Side-chain changes in an antibody Fv against the KH domain of uS3

The target was the type-2 KH domain of small ribosomal subunit protein uS3 from Protochlamydia amoebophila. Its site spanned helices, strands and a loop, with both aliphatic and charged side chains.

Target sequence: IRAYLLKKPALVGVSAIKIKRMSGKVEVTIVTARPGLVIGKKGAEIDVLKGELSKLTGKEVWVAVEEVK

Starting Fv: VH: EVQLVQSGAEVKKPGSSVKVSCKASGYSFSDNVFSWVRQAPGQGLEWMGVILPILDTANYAQKFQGRVTITADESTSTAYMELSSLRSEDTAVYYCARGFFGRIFSIYYWGQGTLVTVSS VL: NFMLTQPHSVSESPGKTVTISCTRSSGSIDDSYVQWYQQRPGSAPTTVIYEGNNRPSGVPDRFSGSIDSSSNSASLTISGLKTEDEADYYCQSYDSKELAIVFGGGTKLTVL

Predicted structure:
Amino acid sequence: IRAYLLKKPALVGVSAIKIKRMSGKVEVTIVTARPGLVIGKKGAEIDVLKGELSKLTGKEVWVAVEEVK
Amino acid sequence: EVQLVQSGAEVKKPGSSVKVSCKASGYSFSDNVFSWVRQAPGQGLEWMGVILPILDTANYAQKFQGRVTITADESTSTAYMELSSLRSEDTAVYYCARGFFGRIFSIYYWGQGTLVTVSS
Amino acid sequence: NFMLTQPHSVSESPGKTVTISCTRSSGSIDDSYVQWYQQRPGSAPTTVIYEGNNRPSGVPDRFSGSIDSSSNSASLTISGLKTEDEADYYCQSYDSKELAIVFGGGTKLTVL
């Protein structure tokens, strides 16, 4: 990966987003090289994201983070 | 490399609509979120709305609710913003702006801007 | 939601340090990350600080961001000022409850 504008992969590190839709529920899996940046301290960033996605979709949203190795 | 390339400048009459395109390259289109931000001459930045393509979901700033439609076409990696019922005060440079899905309301990359001029 | 207030303009001499403030009107500045954007005349904005105090690659380390919880503000600090730093600077945060991006009004930096 070239480092110039690729600092975004290094900074956020997201490789993929997986979506699984079910009746009234959406499961979101964020695949990242930097799970700590996505999860945040004590899961705070994930909780915020979950709330935002729930408001945006009108559905119950579950968020998981998977590390790329 | 990440690039956001917008459609060219437009001149529009009051009452009409404009649709600006933003072609994204680099990362997977669906892993991104796209905001639209405008800037009237000599003014600051004004957020218009966001789309999350993978969820087919858009959210709009209250000021533009009812006049703006933000869409995405995953097959062409292109986001769109359409603003209807144009007035002279809608004359501005319109920017698409890219965030990442895990940080919906953060902007990391900006398109080059599209000037829309609304005049009679 | 809230507003972000920036000084309209600041100026300083080459080689010196300038600080541009960004004060949040309600709620806590700590609730959301603060981004900073540089916009040179005639150009699109570019991100110079993201998520508080991180620099994208290519942004010099003389640019830094900070948060002051007691004054409910964020700051962009540019040391070793160069004439190419002359630009408009915008802070940005967001309101997760209202699902909205909020920009500061912008600050014109003059380097004289």

All structures were computer models, and all binding outcomes were predictions drawn from them rather than measurements. HC and LC mark the binder's heavy and light chains, each numbered sequentially rather than by an antibody scheme.

At the start, the second HC loop lay against target Ile17, Ile19 and Leu56, while the third reached both strands and helix. The LC met target Leu11, Glu45, Glu52, Lys55 and Leu56. Each mutant was made from the running best and compared with it.

Mutant 1. Predicted engagement of the target by the HC D31N/T57V variant intensified. HC Asn31 kept the aspartate's contact with target Ile17 and also reached Val14, while HC Val57 lay against target Leu56 as the threonine had. Removing a charge and a hydroxyl plausibly suited these nonpolar partners, although neither mutation was tested alone. This mutant became the running best.

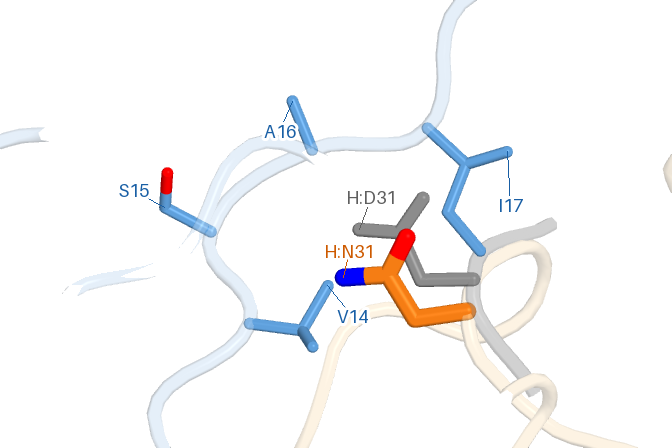
HC D31N is shown near target Val14 and Ile17, with the old side chain gray, the new one orange and target residues blue. Here and below, any dashes link polar atoms that lie close in one sampled model; some don't hold up in repeat predictions, and the text doesn't count them.

Mutant 2. As far as predicted binding went, LC Y50R/L99K was severely detrimental. LC Tyr50 had only grazed target Lys8 and Ala10, whereas LC Leu99 had rested against target Glu52, Lys55 and Leu56. The mutant could not be placed reliably. A lysine beside target Lys55 and Leu56 may have been unfavorable, but the two mutations' effects could not be separated.

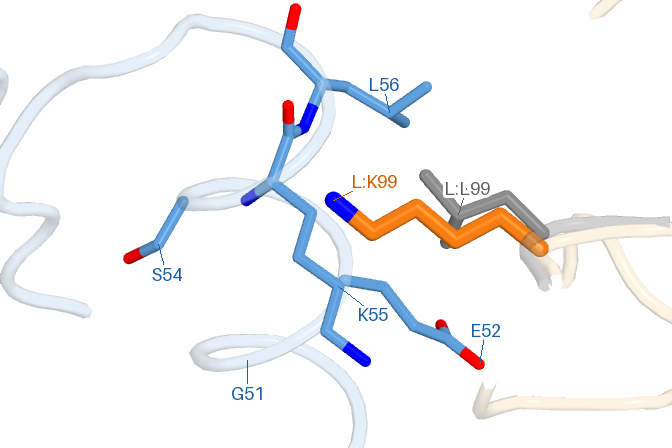
LC L99K is overlaid on the earlier pose near target Glu52, Lys55 and Leu56.

Mutant 3. In the HC R103S variant, the modeled interaction with the target was weakened. The arginine had formed a salt bridge with target Glu45 and a hydrogen bond to the Leu37 backbone; serine merely brushed target Leu11. The pose shifted, and new contacts from HC Asn31 to the target Val14 backbone and HC Val57 to target Thr57 apparently did not compensate.

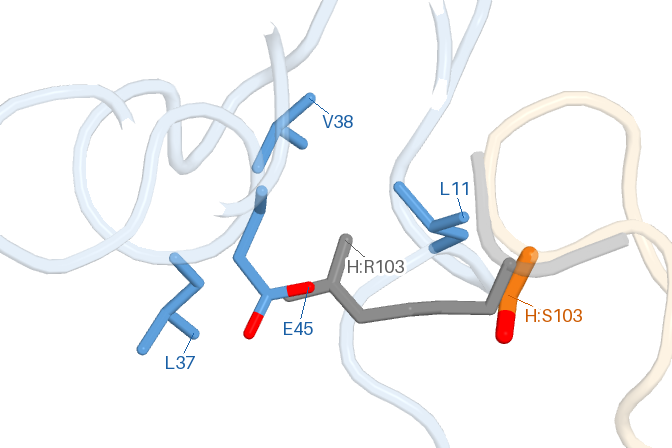
HC R103S is shown with target Leu11, Leu37 and Glu45.

Mutant 4. Computed engagement of the target by the HC I54M variant waned. Methionine touched target Ile17 and Ile19 just as isoleucine had, and in the shifted pose HC Asn31 gained a hydrogen bond to the target Ile17 backbone. These contacts did not explain the decline, though the stiffer, branched isoleucine may have fitted the strand better.

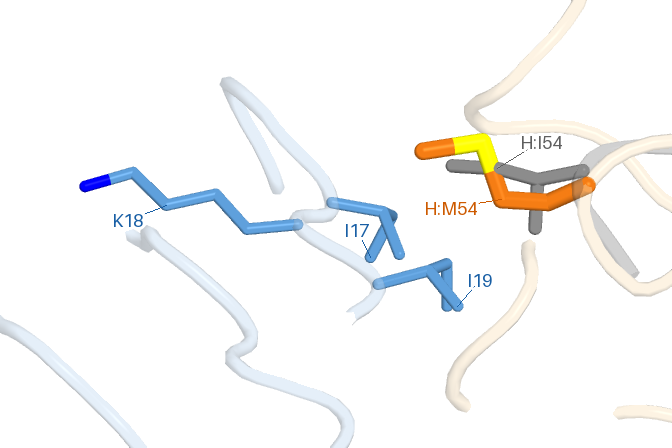
HC I54M is shown beside target Ile17 and Ile19.

Mutant 5. For predicted binding, HC F100R/R103P/F105D was strongly detrimental. No dependable complex emerged. The mutations removed the ring that had covered target Leu11 and Val14, the salt bridge to Glu45 and the ring against Glu52. Proline could also have distorted the loop, and aspartate could have repelled target Glu52, so no single cause could be assigned.

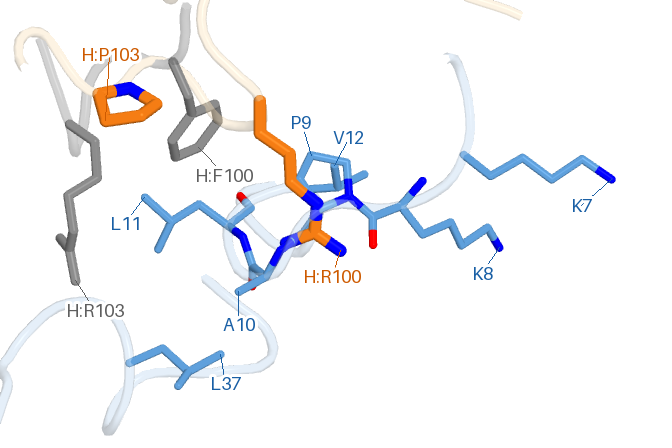
HC F100R/R103P is overlaid on the earlier pose near target Lys8, Leu11 and Leu37.

Mutant 6. In the variant combining HC L55K with LC L99T, the predicted interaction was greatly weakened. HC Leu55 had contacted target Ile19, and LC Leu99 had lain along the target helix at Glu52, Lys55 and Leu56. With both leucines made polar, the model gave no trustworthy pose, perhaps because nonpolar packing was lost at either site or both.

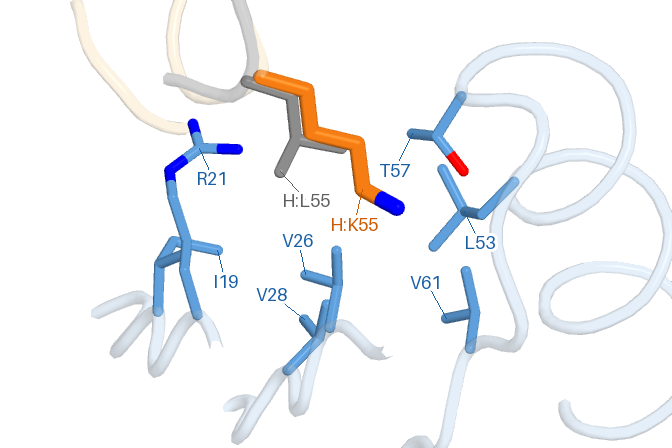
HC L55K is overlaid on the earlier pose near target Ile19, Arg21 and Val26.

Mutant 7. Modeled engagement by the HC L55T variant waned sharply. This mutation alone left the Fv without a reliable placement. Threonine is shorter and more polar than leucine and probably could not reproduce its packing against target Ile19. Losing this leucine might therefore have been enough to account for mutant 6 as well.

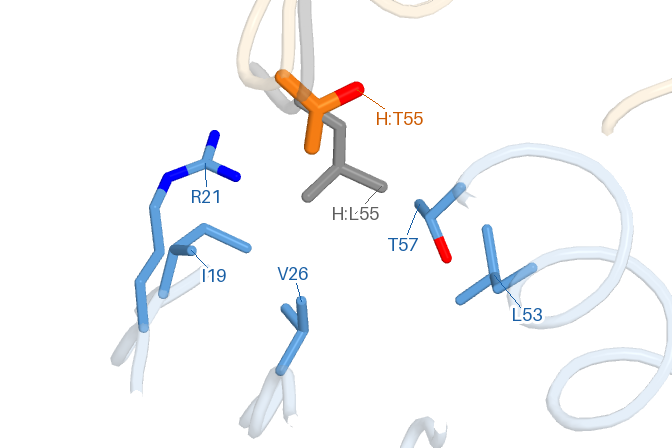
HC L55T is overlaid on the earlier pose near target Ile19, Val26 and Leu53.

Mutant 8. As far as computed binding went, LC Y33F/Y50E was detrimental. LC Tyr33 had leaned on target Glu45 and hydrogen-bonded to it, while LC Tyr50 had skimmed target Lys8 and Ala10. Neither replacement made a lasting contact. Loss of the hydroxyl that bonded to the glutamate was a plausible cause, but it was not isolated.

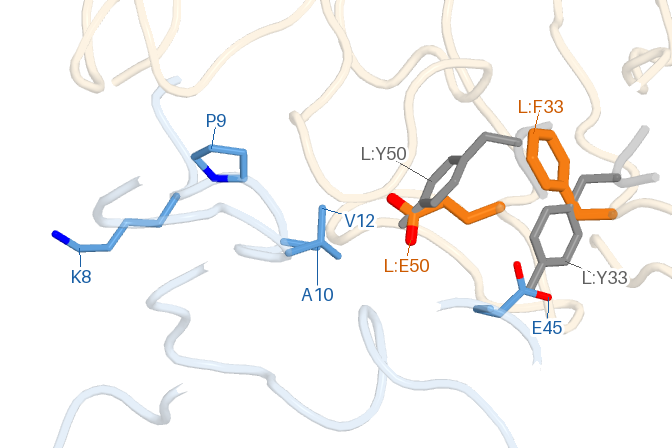
LC Y33F/Y50E is shown with target Lys8, Ala10 and Glu45.

Mutant 9. In the HC R103K variant, the predicted interaction was essentially preserved. Lysine kept the salt bridge with target Glu45 but not the hydrogen bond to Leu37, and HC Val57 moved from target Leu56 to Thr57. Set beside mutant 3, this suggested that a long, positive side chain mattered more than the backbone bond. The mutation was not carried forward.

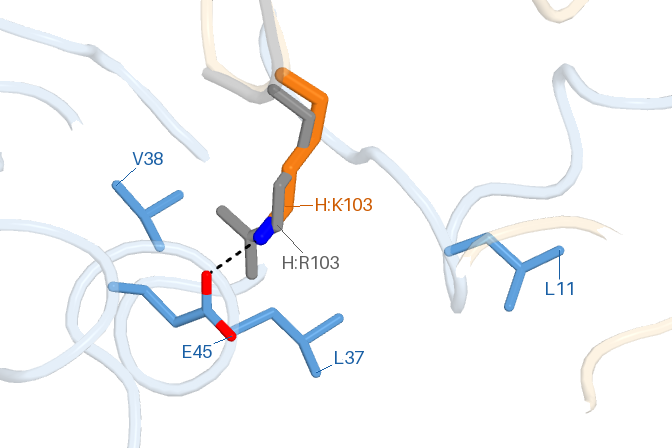
HC R103K is shown with target Leu37 and Glu45.

Mutant 10. With HC G102L/R103S and LC I101M, predicted engagement intensified. HC Gly102 had scarcely reached target Leu49, but leucine nestled against target Val14, Ile30 and Val38 and made a backbone hydrogen bond to Lys8. Neither HC Ser103 nor LC Met101 held a steady contact, and the shifted pose lost packing against target Glu45, Leu49 and Glu52. Since HC R103S alone had been unfavorable, filling the nonpolar patch was the likeliest, though unproven, source of the gain. All three mutations entered the running best.

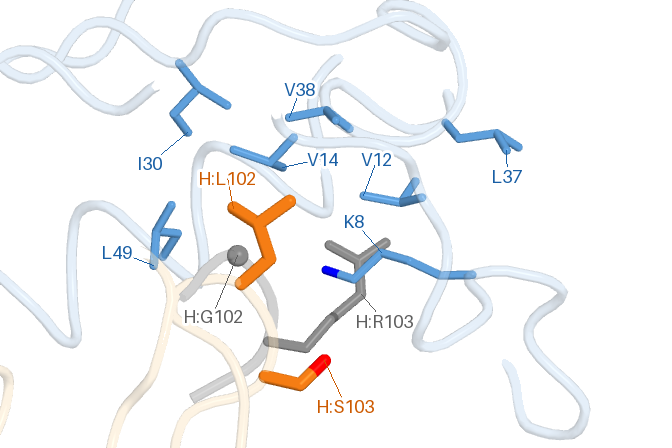
HC G102L/R103S is shown with target Lys8, Val14, Ile30 and Val38.

Mutant 11. For modeled binding, HC F100S with LC Y50R was roughly neutral. In this pose, neither phenylalanine nor serine at HC position 100 consistently touched the target. LC Arg50 grazed target Ala10 and Leu11, much as tyrosine had grazed Lys8 and Ala10. Both positions seemed peripheral in this background, and the running best was retained.

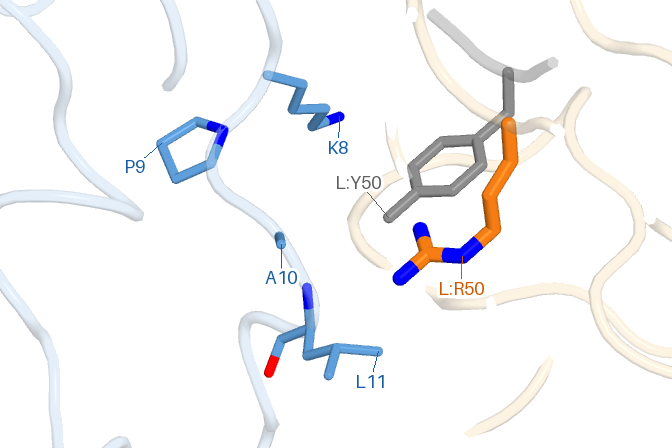
LC Y50R is shown near target Lys8, Ala10 and Leu11.

Mutant 12. In the HC S103R variant, the computed interaction was strengthened. The restored arginine paired with target Glu45 and lay against Leu11, apparently outweighing its closeness to the like-charged target Lys8. HC Ile104 and HC Phe105 regained target Leu49 and Glu52, respectively, and LC Ser96 hydrogen-bonded to that same Glu52. Serine had thus been a liability within a favorable combination. This mutant became the running best.

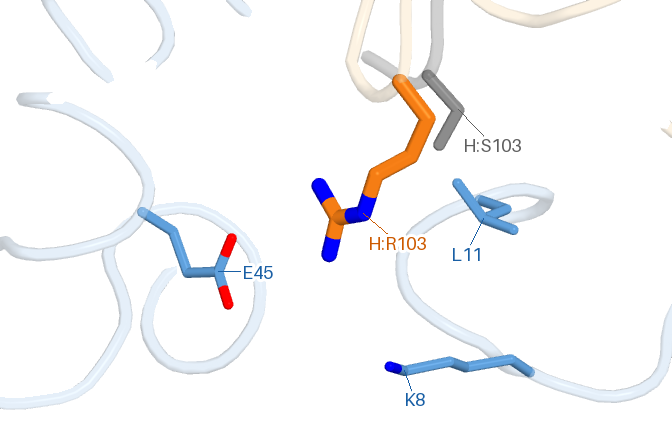
HC S103R is shown with target Lys8, Leu11 and Glu45.

Mutant 13. With HC R103V and LC K97F, predicted engagement waned. Valine touched target Lys7 and Leu11 but could not pair with Glu45, while LC position 97 only brushed target Lys55 before and after. Packing against target Glu52 was lost, as was a hydrogen bond from LC Tyr50 to the target Lys7 backbone. The missing salt bridge was the more probable cause, in keeping with mutants 3 and 12.

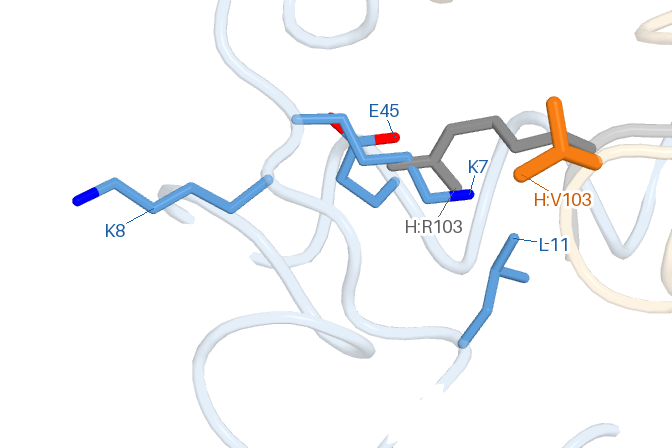
HC R103V is shown with target Lys7, Leu11 and Glu45.

Mutant 14. As far as expected binding went, HC F100R with LC L99F was highly detrimental. HC Phe100 had by now settled against target Leu6, and LC Leu99 still met target Glu52, Lys55 and Leu56. The mutant had no credible pose. A charge beside the target loop, a bulky ring against the helix, or both could have been responsible.

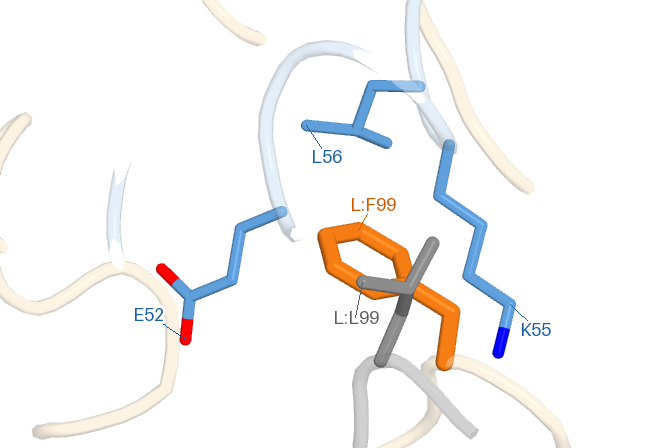
LC L99F is shown with target Glu52, Lys55 and Leu56.

Mutant 15. In the HC F105R variant, the predicted interaction was weakened. Arginine kept the contact with target Glu52 and added a salt bridge to it. However, HC Ile104 moved from target Leu49 to Glu52, and LC Tyr33 lost its hydrogen bond to target Glu45. The new charge pair seemed to be worth less than the neighboring contacts it disturbed.

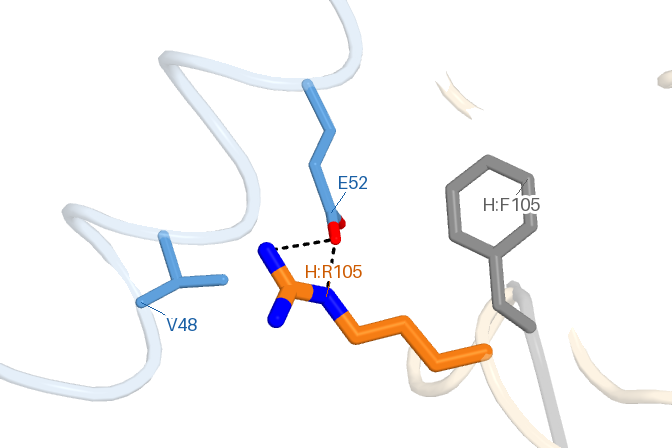
HC F105R is shown beside target Val48 and Glu52.

Mutant 16. With HC L55D/F105R and LC K97E, modeled engagement fell steeply, and no reliable complex was obtained. HC Leu55 had lain against target Ile19 and made a backbone hydrogen bond to Arg21, whereas LC Lys97 had hardly reached target Lys55. Aspartate probably suited the nonpolar strand contact poorly, and HC F105R had already been unfavorable alone, but the individual shares were unknown.

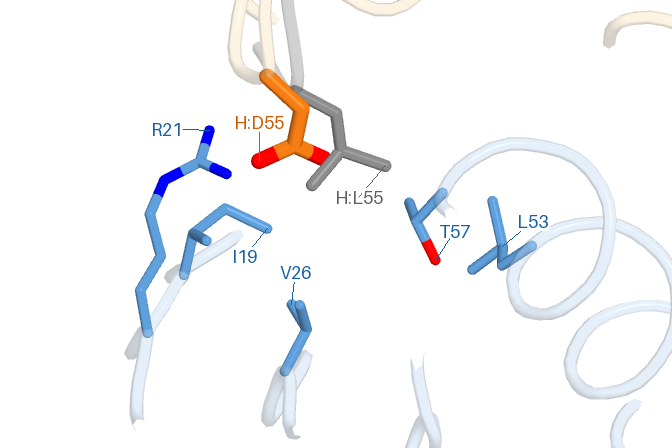
HC L55D is overlaid on the earlier pose near target Ile19, Arg21 and Val26.

The best design overall was mutant 12, which carried HC D31N/T57V/G102L and LC I101M. Its predicted binding was far better than that of the starting Fv, and its interface was modeled with moderate confidence.

Final Fv: VH: EVQLVQSGAEVKKPGSSVKVSCKASGYSFSNNVFSWVRQAPGQGLEWMGVILPILDVANYAQKFQGRVTITADESTSTAYMELSSLRSEDTAVYYCARGFFLRIFSIYYWGQGTLVTVSS VL: NFMLTQPHSVSESPGKTVTISCTRSSGSIDDSYVQWYQQRPGSAPTTVIYEGNNRPSGVPDRFSGSIDSSSNSASLTISGLKTEDEADYYCQSYDSKELAMVFGGGTKLTVL

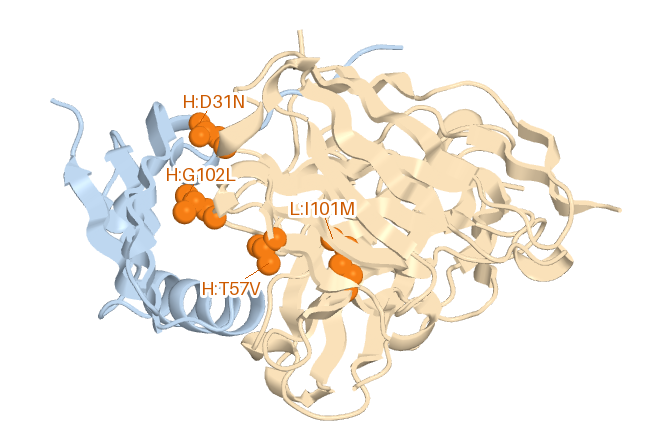
The whole final complex is shown with the target pale blue, the binder pale orange and side chains that differ from the start as orange spheres.

The predictions favored a nonpolar center. HC Ile54 and HC Leu55 covered the target strand around Ile19, HC Phe101 met target Ile17, Val28 and Leu53, HC Leu102 lay against target Val14, Ile30 and Val38, and HC Ile104 met target Leu49. Uncharged HC Asn31 and HC Val57 were favored as a pair. Target Glu45 was best served by a long cation at HC position 103, probably aided by the hydroxyl of LC Tyr33. Near target Glu52, the models preferred HC Phe105 to an arginine. They also appeared to favor LC Leu99, although it was only ever replaced alongside other residues.

The changes to avoid, on these predictions, were polar or charged residues at HC position 55, methionine at HC position 54, loss of the positive charge at HC position 103 and, less certainly, any replacement of LC Leu99.